# Side-chain replacements in a minibinder against a Cd(II)/Pb(II)-responsive transcriptional regulator

The binder covered a largely helical surface of the Cd(II)/Pb(II)-responsive transcriptional regulator, where acidic and basic side chains lay among a few nonpolar ones. All structures and effects on binding described here came from computational prediction, and none was measured in the laboratory.

Target sequence: MKIGEISKSSLVPVETIRYYEKIGLLPKPDRDASGYRAYRNVHLDRLLFIKRCRNLDMAQDEIRELLRLSENPEADCQEVDALLARHLNHVRDRLTELANLEKNLQQLQKACSDAGTVQDCGILGGLSSELDDLHNTRSDHGNHVPGTHGPGKS

Starting binder sequence: SPVLRRFALVFASVARGEGPTNLRELRQFAPFLVEEAELNRPSPEERREFYRLMNPAFDLRARELEERERAAQ

Co-folded model of the target and the binder:
């Protein structure tokens, strides 16, 4: 398969596939007789595995470690258990955040249903109060430079 | 431009949370995409459009990840 074909089959963008090759998460494919990258079913299987791990919100370093452990049949199962336990705690924290977000949206929705217009709606007031609370705890003034936040480049 | 459309798909995937899961990964991915785009020798207009599409998606994701890291501390 060429990169466009494996991108279509995996639903992973071409640039993301190239990135996974660069960081060693996807092994480099062989070249065909014409010099093009020849992706095989093992690459597709790896991309689908990475995609499933990403759907579980796993970090690249966690996926790399899981792949390393899966490639060693004598790997200690306690290492796998510890990895999954840490990730499960992160997932539980995100569930709590989403539950809180749901409550906040329900409160804003109620404020809007009590108002007749956007001008009378409490949405802007409620959002402004929560943003002020976040800014106070973060001390972030909201400056934005094109490309990324200031030290956002690696 | 066909090149910009490919990058727009990547930016959409980042905004949906299908890529970087922490700020370190996001910061590593951003310069990689800039380098990939520059290999296509974009016109000044294409370069401006690239950042116009990239910035909102990466800013949205960065805000989400900042909150996750704060909540984990």
């Amino acid at each position: 398969m060429k990169i466009g074909e494996i991108s279509k089959s995996s639903l992973v963008p071409v640039e993301t596939i190239r990135y996974y090759e660069k960081i060693g998460l996807l092994p480099k494919p062989d070249r065909d007789a014409s010099g093009y990258r020849a992706y095989r079913n093992v690459h597709l299987d790896r991309l689908l595995f990475i995609k499933r791990c990403r759907n579980l919100d796993m970090a690249q370093d966690e996926i790399r470690e899981l792949l390393r452990l899966s490639e060693n049949p004598e790997a200690d199962c306690q290492e796998v258990d510890a990895l999954l336990a840490r990730h499960l705690n992160h997932v539980r924290d995100r569930l709590t955040e989403l539950a809180n977000l749901e409550k906040n949206l329900q409160q804003l929705q109620k404020a809007c249903s009590d108002a007749g217009t956007v001008q009378d709606c409490g949405i802007l007031g409620g959002l402004s109060s929560e943003l002020d609370d976040l800014h106070n705890t973060r001390s972030d003034h909201g400056n934005h430079v094109p490309g990324t936040h200031g030290p956002g480049k690696s | 431009s066909p090149v910009l459309r490919r990058f727009a798909l990547v930016f959409a995937s980042v905004a949906r949370g299908e890529g970087p899961t922490n700020l370190r990964e996001l910061r590593q991915f951003a310069p990689f995409l800039v380098e990939e785009a520059e290999l296509n020798r974009p016109s000044p207009e294409e370069r401006r459009e690239f950042y116009r599409l990239m910035n909102p998606a990466f800013d949205l994701r960065a805000r989400e990840l900042e909150e996750r890291e704060r909540a984990a501390q």

The 73-residue binder met the target through three helices and the loop joining the first two. Each design was built from and compared with the template, the best binder up to that point. Replacements always refer to binder residues.

## 1. Tyr51→Leu/Glu67→Asn/Arg68→Leu

Tyr51→Leu/Glu67→Asn/Arg68→Leu was predicted to render the binder less potent at binding the target. In helix 3, Tyr51 had rested against target Gly147 and Glu67 had grazed target Leu134. Arg68 had formed a salt bridge with target Asp57 while lying against the like-charged target Arg94. The variant could not be placed reliably. Leucine cannot form that bridge, a plausible cost, although the three replacements were not separated.

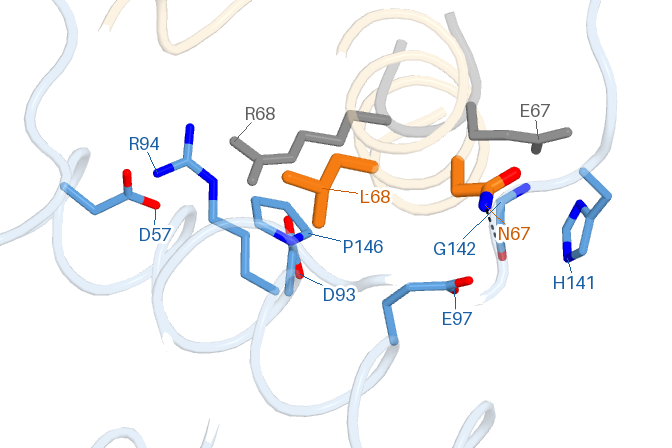
Arg68→Leu and Glu67→Asn near target Asp57, Arg94 and Glu97, with old side chains in gray, new ones in orange and target residues in blue. Throughout, dashed lines are the polar contacts of just the one model drawn; the text follows the consensus of the predictions, so the two can differ.

## 2. Val10→Ala

Binding with Val10→Ala was predicted to worsen sharply, and no dependable binding mode emerged. Val10, in helix 1, had lain against target Pro13 and Glu15. Alanine lacks valine's two branching methyl groups, so this template probably relied on the nonpolar contact they supplied.

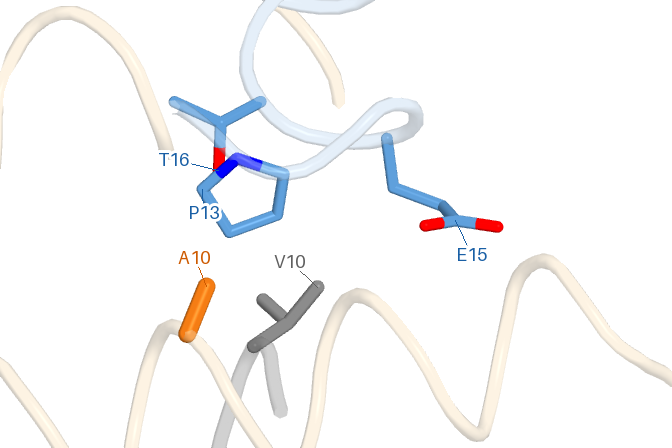
Val10→Ala, superposed on the template's pose, beside target Pro13, Glu15 and Thr16.

## 3. Val10→Ala/Arg27→Ala/Gln28→Glu

With Val10→Ala/Arg27→Ala/Gln28→Glu present, the binder's hold on the target was expected to loosen greatly. In helix 2, Arg27 had made no persistent contact, and Gln28 had only brushed target Tyr19 and Gln60. The binder's position was again uncertain, and the shortening of Val10 could have accounted for this by itself.

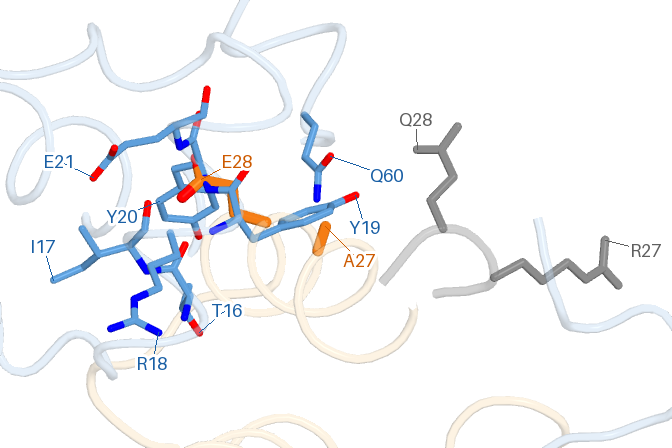
Arg27→Ala and Gln28→Glu, superposed on the template's pose, near target Tyr19 and Gln60.

## 4. Gln28→Glu

The binder bearing Gln28→Glu was predicted to stick to the target better than the template. The pose shifted, and Glu28 kept the faint contact with target Tyr19 but not that with Gln60. The replacement added a negative charge with little change in size, yet formed no salt bridge, so the contacts left the gain unexplained. This design became the template.

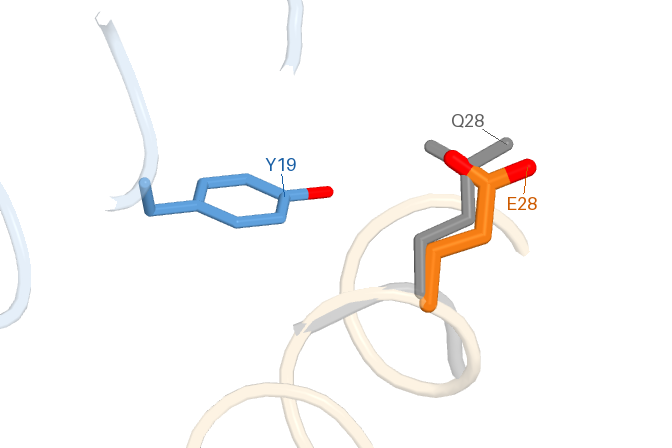
Gln28→Glu beside target Tyr19, with the earlier binder superposed on the variant's pose.

## 5. Glu18→Gln/Arg24→Phe/Glu35→Lys

Glu18→Gln/Arg24→Phe/Glu35→Lys rendered the binder far less potent in the prediction, with no reliable placement. Glu18, in the loop, had only skimmed target Arg54. In helix 2, however, Arg24 had formed a salt bridge with target Asp61, and Glu35 another with target Lys22. Phenylalanine removed the charge from one pair and lysine set like charges together in the other, and either could have been costly.

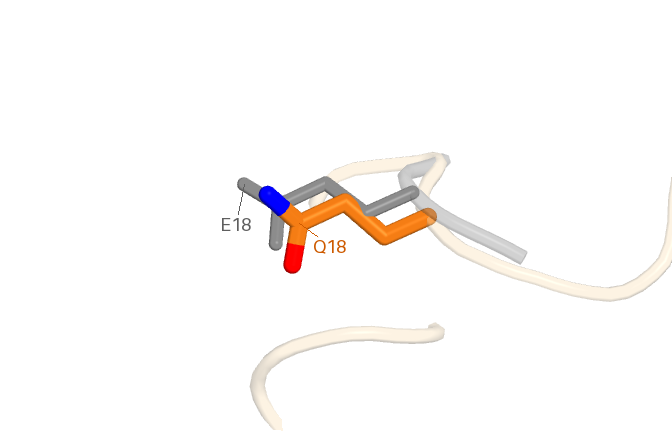
Glu18→Gln, superposed on the template's pose, with no target residue near enough to be drawn.

## 6. Arg24→Glu/Glu36→Asp/Glu67→Ala

Predicted binding with Arg24→Glu/Glu36→Asp/Glu67→Ala worsened greatly, leaving the pose undetermined. An acid at position 24 would be expected to repel target Asp61. Glu36, in helix 2, had paired with target Arg18, which the shorter aspartate might reach less easily. Glu67 had no lasting contact in this template, so the two salt bridges were the likelier sources of the loss.

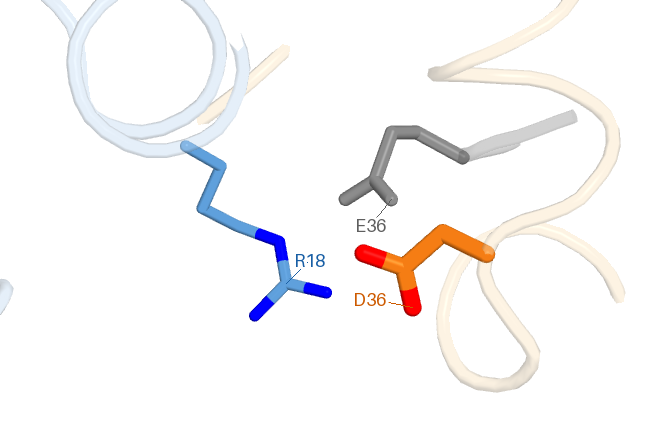
Glu36→Asp, superposed on the template's pose, beside target Arg18.

## 7. Phe29→Tyr/Phe32→Val

Once Phe29→Tyr/Phe32→Val was introduced, the modelled hold on the target loosened severely, and no trustworthy pose remained. Both helix 2 rings had leaned on target Tyr19, and Phe32 had also covered target Arg18 and Lys22. Valine offers much less surface to those long side chains, while tyrosine adds a hydroxyl that is costly to bury without a partner. Either might have disrupted the patch.

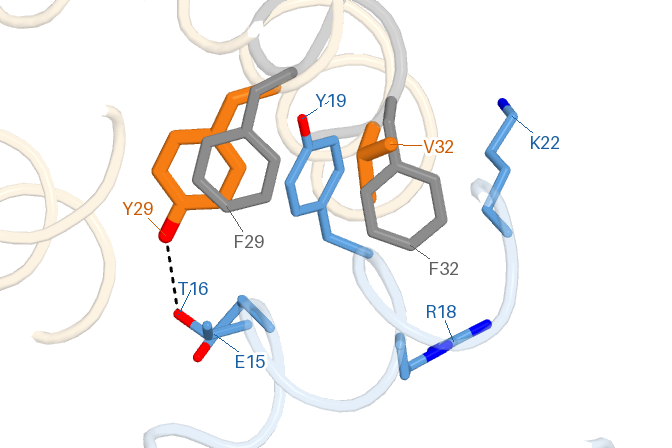
Phe32→Val and Phe29→Tyr near target Arg18, Tyr19 and Lys22.

## 8. Glu18→Asp/Arg68→Gly

The binder bearing Glu18→Asp/Arg68→Gly was expected to stick far worse than the template, and its placement was unresolved. Glu18 had been marginal to the interface. Glycine at position 68 removed the side chain that met target Asp57 and Arg94, and may also have destabilized helix 3. As in design 1, the result suggested a role for Arg68 without isolating it.

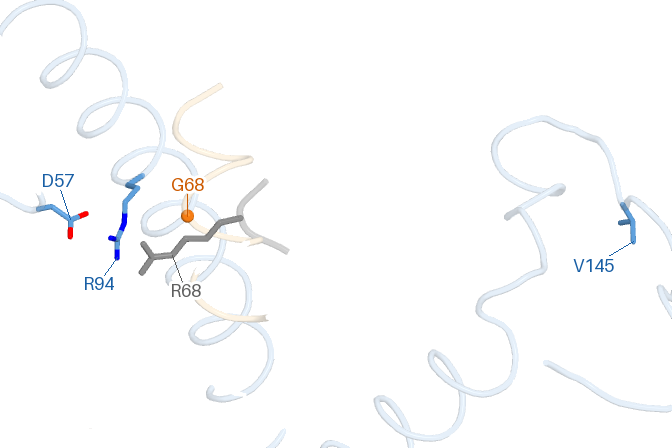
Arg68→Gly near target Asp57 and Arg94.

## 9. Val10→Ala/Leu39→Arg/Ala71→Leu

Val10→Ala/Leu39→Arg/Ala71→Leu was predicted to make the binder more potent. Near the end of helix 3, Leu71 lay against target Glu97, which alanine had scarcely reached. Position 39, in helix 2, made no persistent contact before or after. Ala10 only grazed target Pro13, Glu15 and Thr16, but the pose shifted and new contacts appeared: binder Arg6 with target Val14, binder Ser13 with target Pro13, and binder Phe29 with target Thr16.

These may have compensated for the missing valine, whose value evidently depended on the surrounding sequence. No single replacement could be credited, and all three joined Glu28 in the template.

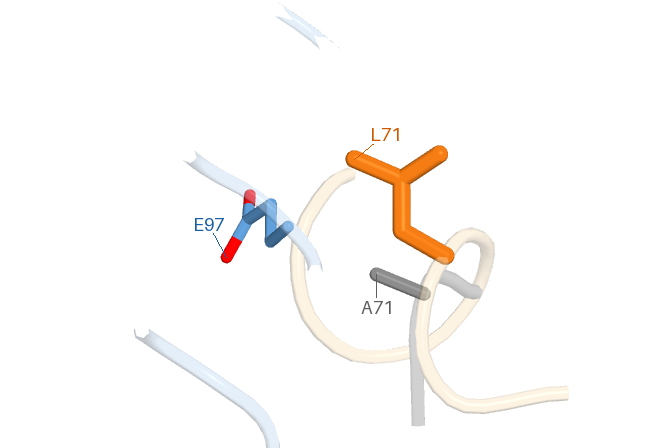
Ala71→Leu beside target Glu97, with the earlier binder superposed on the variant's pose.

## 10. Val34→Tyr/Glu35→Asp/Phe58→Trp

Binding with Val34→Tyr/Glu35→Asp/Phe58→Trp was computed to worsen considerably. Position 34, in helix 2, remained without a steady partner, and Trp58, in helix 3, lost phenylalanine's light contact with target Pro146. Asp35 formed a salt bridge with target Lys153, whereas Glu35 had by then only brushed target Lys22.

In the shifted pose, binder Arg6 settled against target Glu15 and binder Glu36 no longer crowded that acid. However, binder Ser13 and Thr21 lost their packing against target Pro13 and Arg54, respectively. These losses may have outweighed the new ion pair.

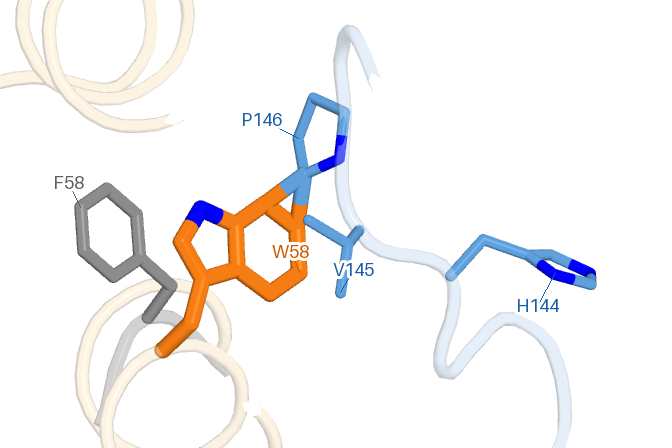
Phe58→Trp near target His144, Val145 and Pro146.

## 11. Glu25→Leu/Glu36→Lys/Arg63→Leu

With Glu25→Leu/Glu36→Lys/Arg63→Leu in place, the predicted hold loosened greatly, and the binder found no dependable position. Glu25, in helix 2, had formed a salt bridge with target Arg54, rested against target Ala59 and Gln60, and hydrogen-bonded to the Gln60 backbone. Leucine can make neither polar interaction. Lys36 might have suited the nearby target Glu15, but would have opposed target Arg18. Arg63, in helix 3, had no regular partner.

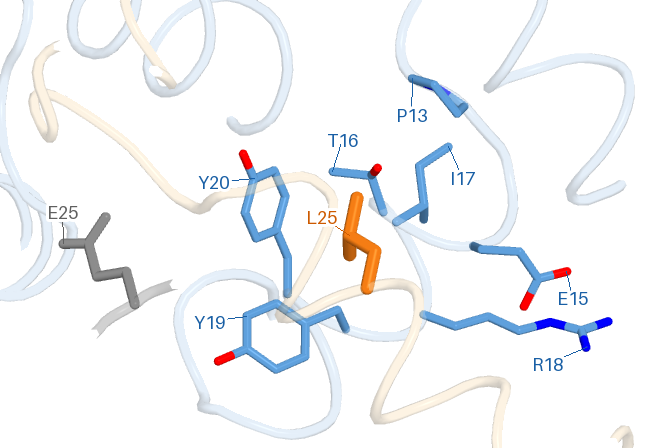
Glu25→Leu, superposed on the template's pose, with target Glu15, Arg18 and Tyr19 among the residues drawn.

## 12. Asp59→Phe

The binder bearing Asp59→Phe stuck less well than the template in the prediction. Asp59, in helix 3, had hydrogen-bonded to target His144 in the starting design, but had no stable contact in this template, and phenylalanine gained none. The pose shifted, parting binder Thr21 from target Asp57 and binder Glu25 from target Ala59. The effect therefore appeared indirect.

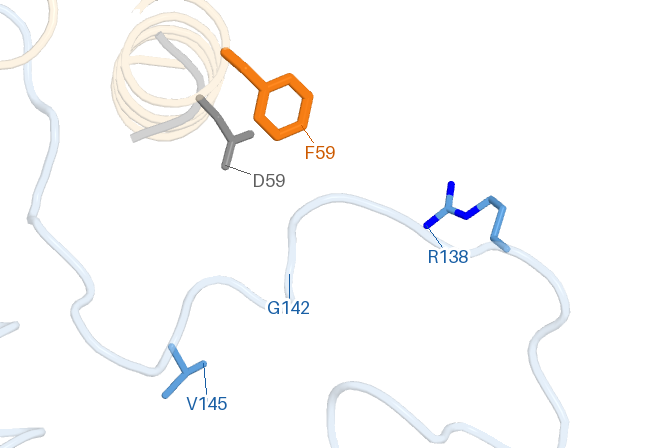
Asp59→Phe near target Arg138, Gly142 and Val145.

## 13. Arg47→Glu/Asp59→Glu

Arg47→Glu/Asp59→Glu was expected to render the binder much less potent, and no reliable pose was obtained. Neither helix 3 residue had touched the target consistently, so the contacts offered no explanation. The charge reversal at position 47 may have disturbed the binder's own fold or its overall electrostatics.

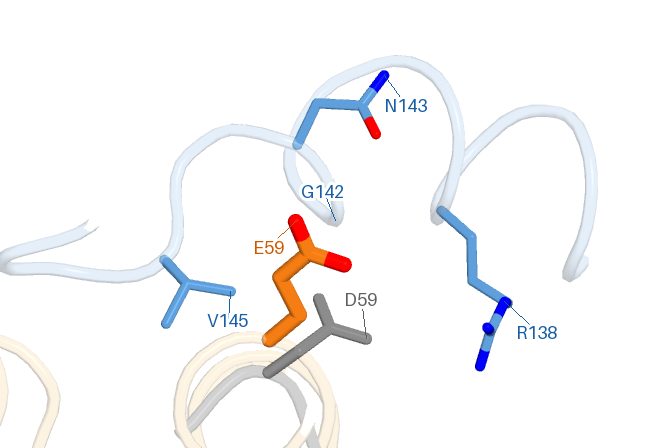
Asp59→Glu, superposed on the template's pose, near target Arg138, Asn143 and Val145.

## 14. Glu25→Ser/Glu66→Arg

Modelled binding with Glu25→Ser/Glu66→Arg deteriorated sharply, and the binding mode was uncertain. Glu66, in helix 3, had lacked a steady target partner. Serine is polar, but uncharged and probably too short to span target Arg54 and the Gln60 backbone. Together with design 11, this suggested that position 25 needed both reach and negative charge, although neither design changed it alone.

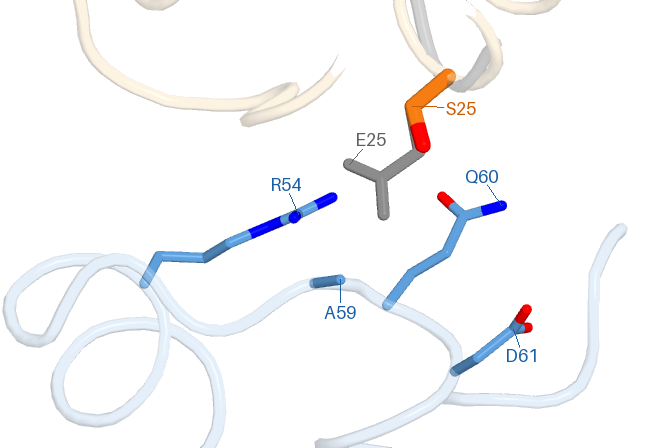
Glu25→Ser, superposed on the template's pose, near target Arg54, Ala59 and Gln60.

## 15. Leu9→Glu/Ala30→Arg

When Leu9→Glu/Ala30→Arg was present, the binder's hold was predicted to tighten. Position 9, in helix 1, grazed target Pro13 both before and after. In helix 2, Ala30 had lain against target Pro146, whereas Arg30 had no persistent contact in the shifted pose. Charged side chains may have suited these peripheral sites, but the contacts did not account for the gain. Both replacements entered the template.

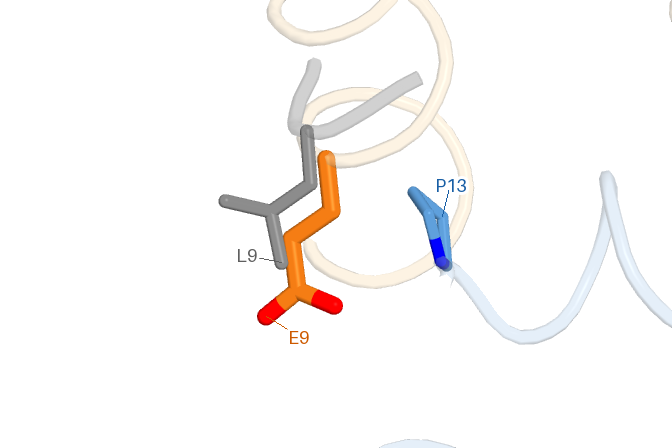
Leu9→Glu beside target Pro13.

## 16. Thr21→Met/Glu28→Leu/Glu36→Trp

The binder bearing Thr21→Met/Glu28→Leu/Glu36→Trp was computed to stick far worse than the template, and could not be positioned with any certainty. Thr21, in the loop, had fitted against target Arg54 and Asp57, where the longer methionine might have been crowded. Leu28 removed the acid introduced in design 4, which had skimmed target Tyr19 and Gln60. Trp36 gave up the salt bridge to target Arg18, probably a greater cost than any relief of repulsion from target Glu15.

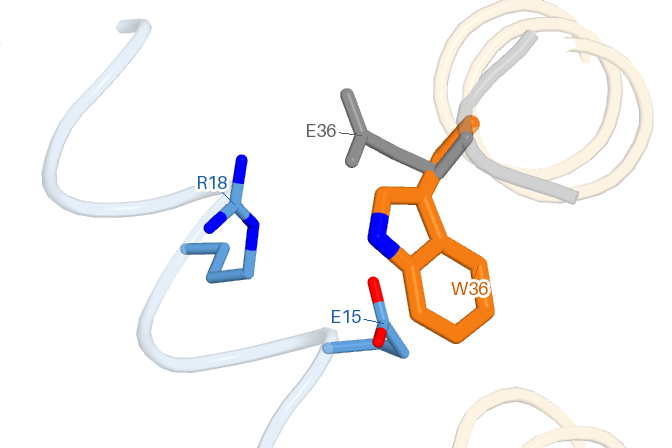
Glu36→Trp, superposed on the template's pose, near target Glu15 and Arg18.

## What the predictions favor at this surface

Design 15 was the best overall, carrying Leu9→Glu/Val10→Ala/Gln28→Glu/Ala30→Arg/Leu39→Arg/Ala71→Leu. Its interface was modelled with confidence, and its predicted binding far exceeded that of the starting binder.

Final binder sequence: SPVLRRFAEAFASVARGEGPTNLRELREFRPFLVEEAERNRPSPEERREFYRLMNPAFDLRARELEERERLAQ

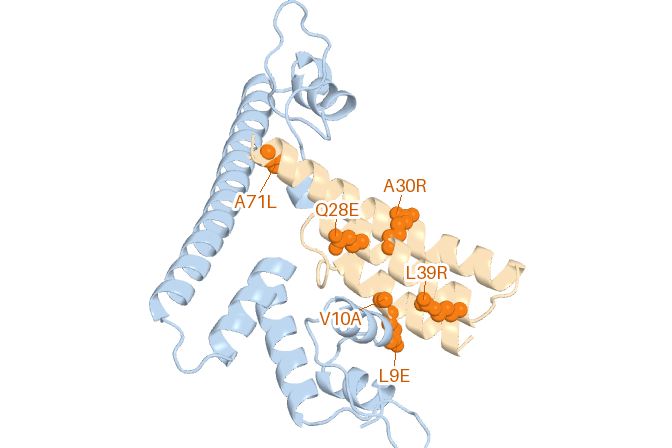
The final complex, with the target in pale blue, the binder in pale orange and side chains that differ from the start as orange spheres.

The predictions favored long, charged side chains opposite the target's charges. Binder Glu25 met target Arg54 and the Gln60 backbone, and binder Glu36 met target Arg18. Binder Arg6, Arg24 and Arg68 paired with target Glu15, Asp61 and Asp57, respectively. In the loop, the Gly19 backbone and the compact Thr21 also engaged target Arg54.

The favored packing placed binder Phe29 and Phe32 around target Tyr19, binder Phe7 and Leu33 against target Glu15, and binder Leu71 against target Glu97. Glutamate was preferred to glutamine at position 28. Alanine at position 10 was accommodated only alongside Glu28, Arg39 and Leu71, with binder Ser13 resting on target Pro13.

The changes to avoid, inferred mostly from combined replacements, were neutralizing, reversing or shortening the residues in those salt bridges, and altering the Phe29 and Phe32 pair. Phenylalanine at position 59 was also disfavored, a reminder that a site without steady target contact could still change predicted binding.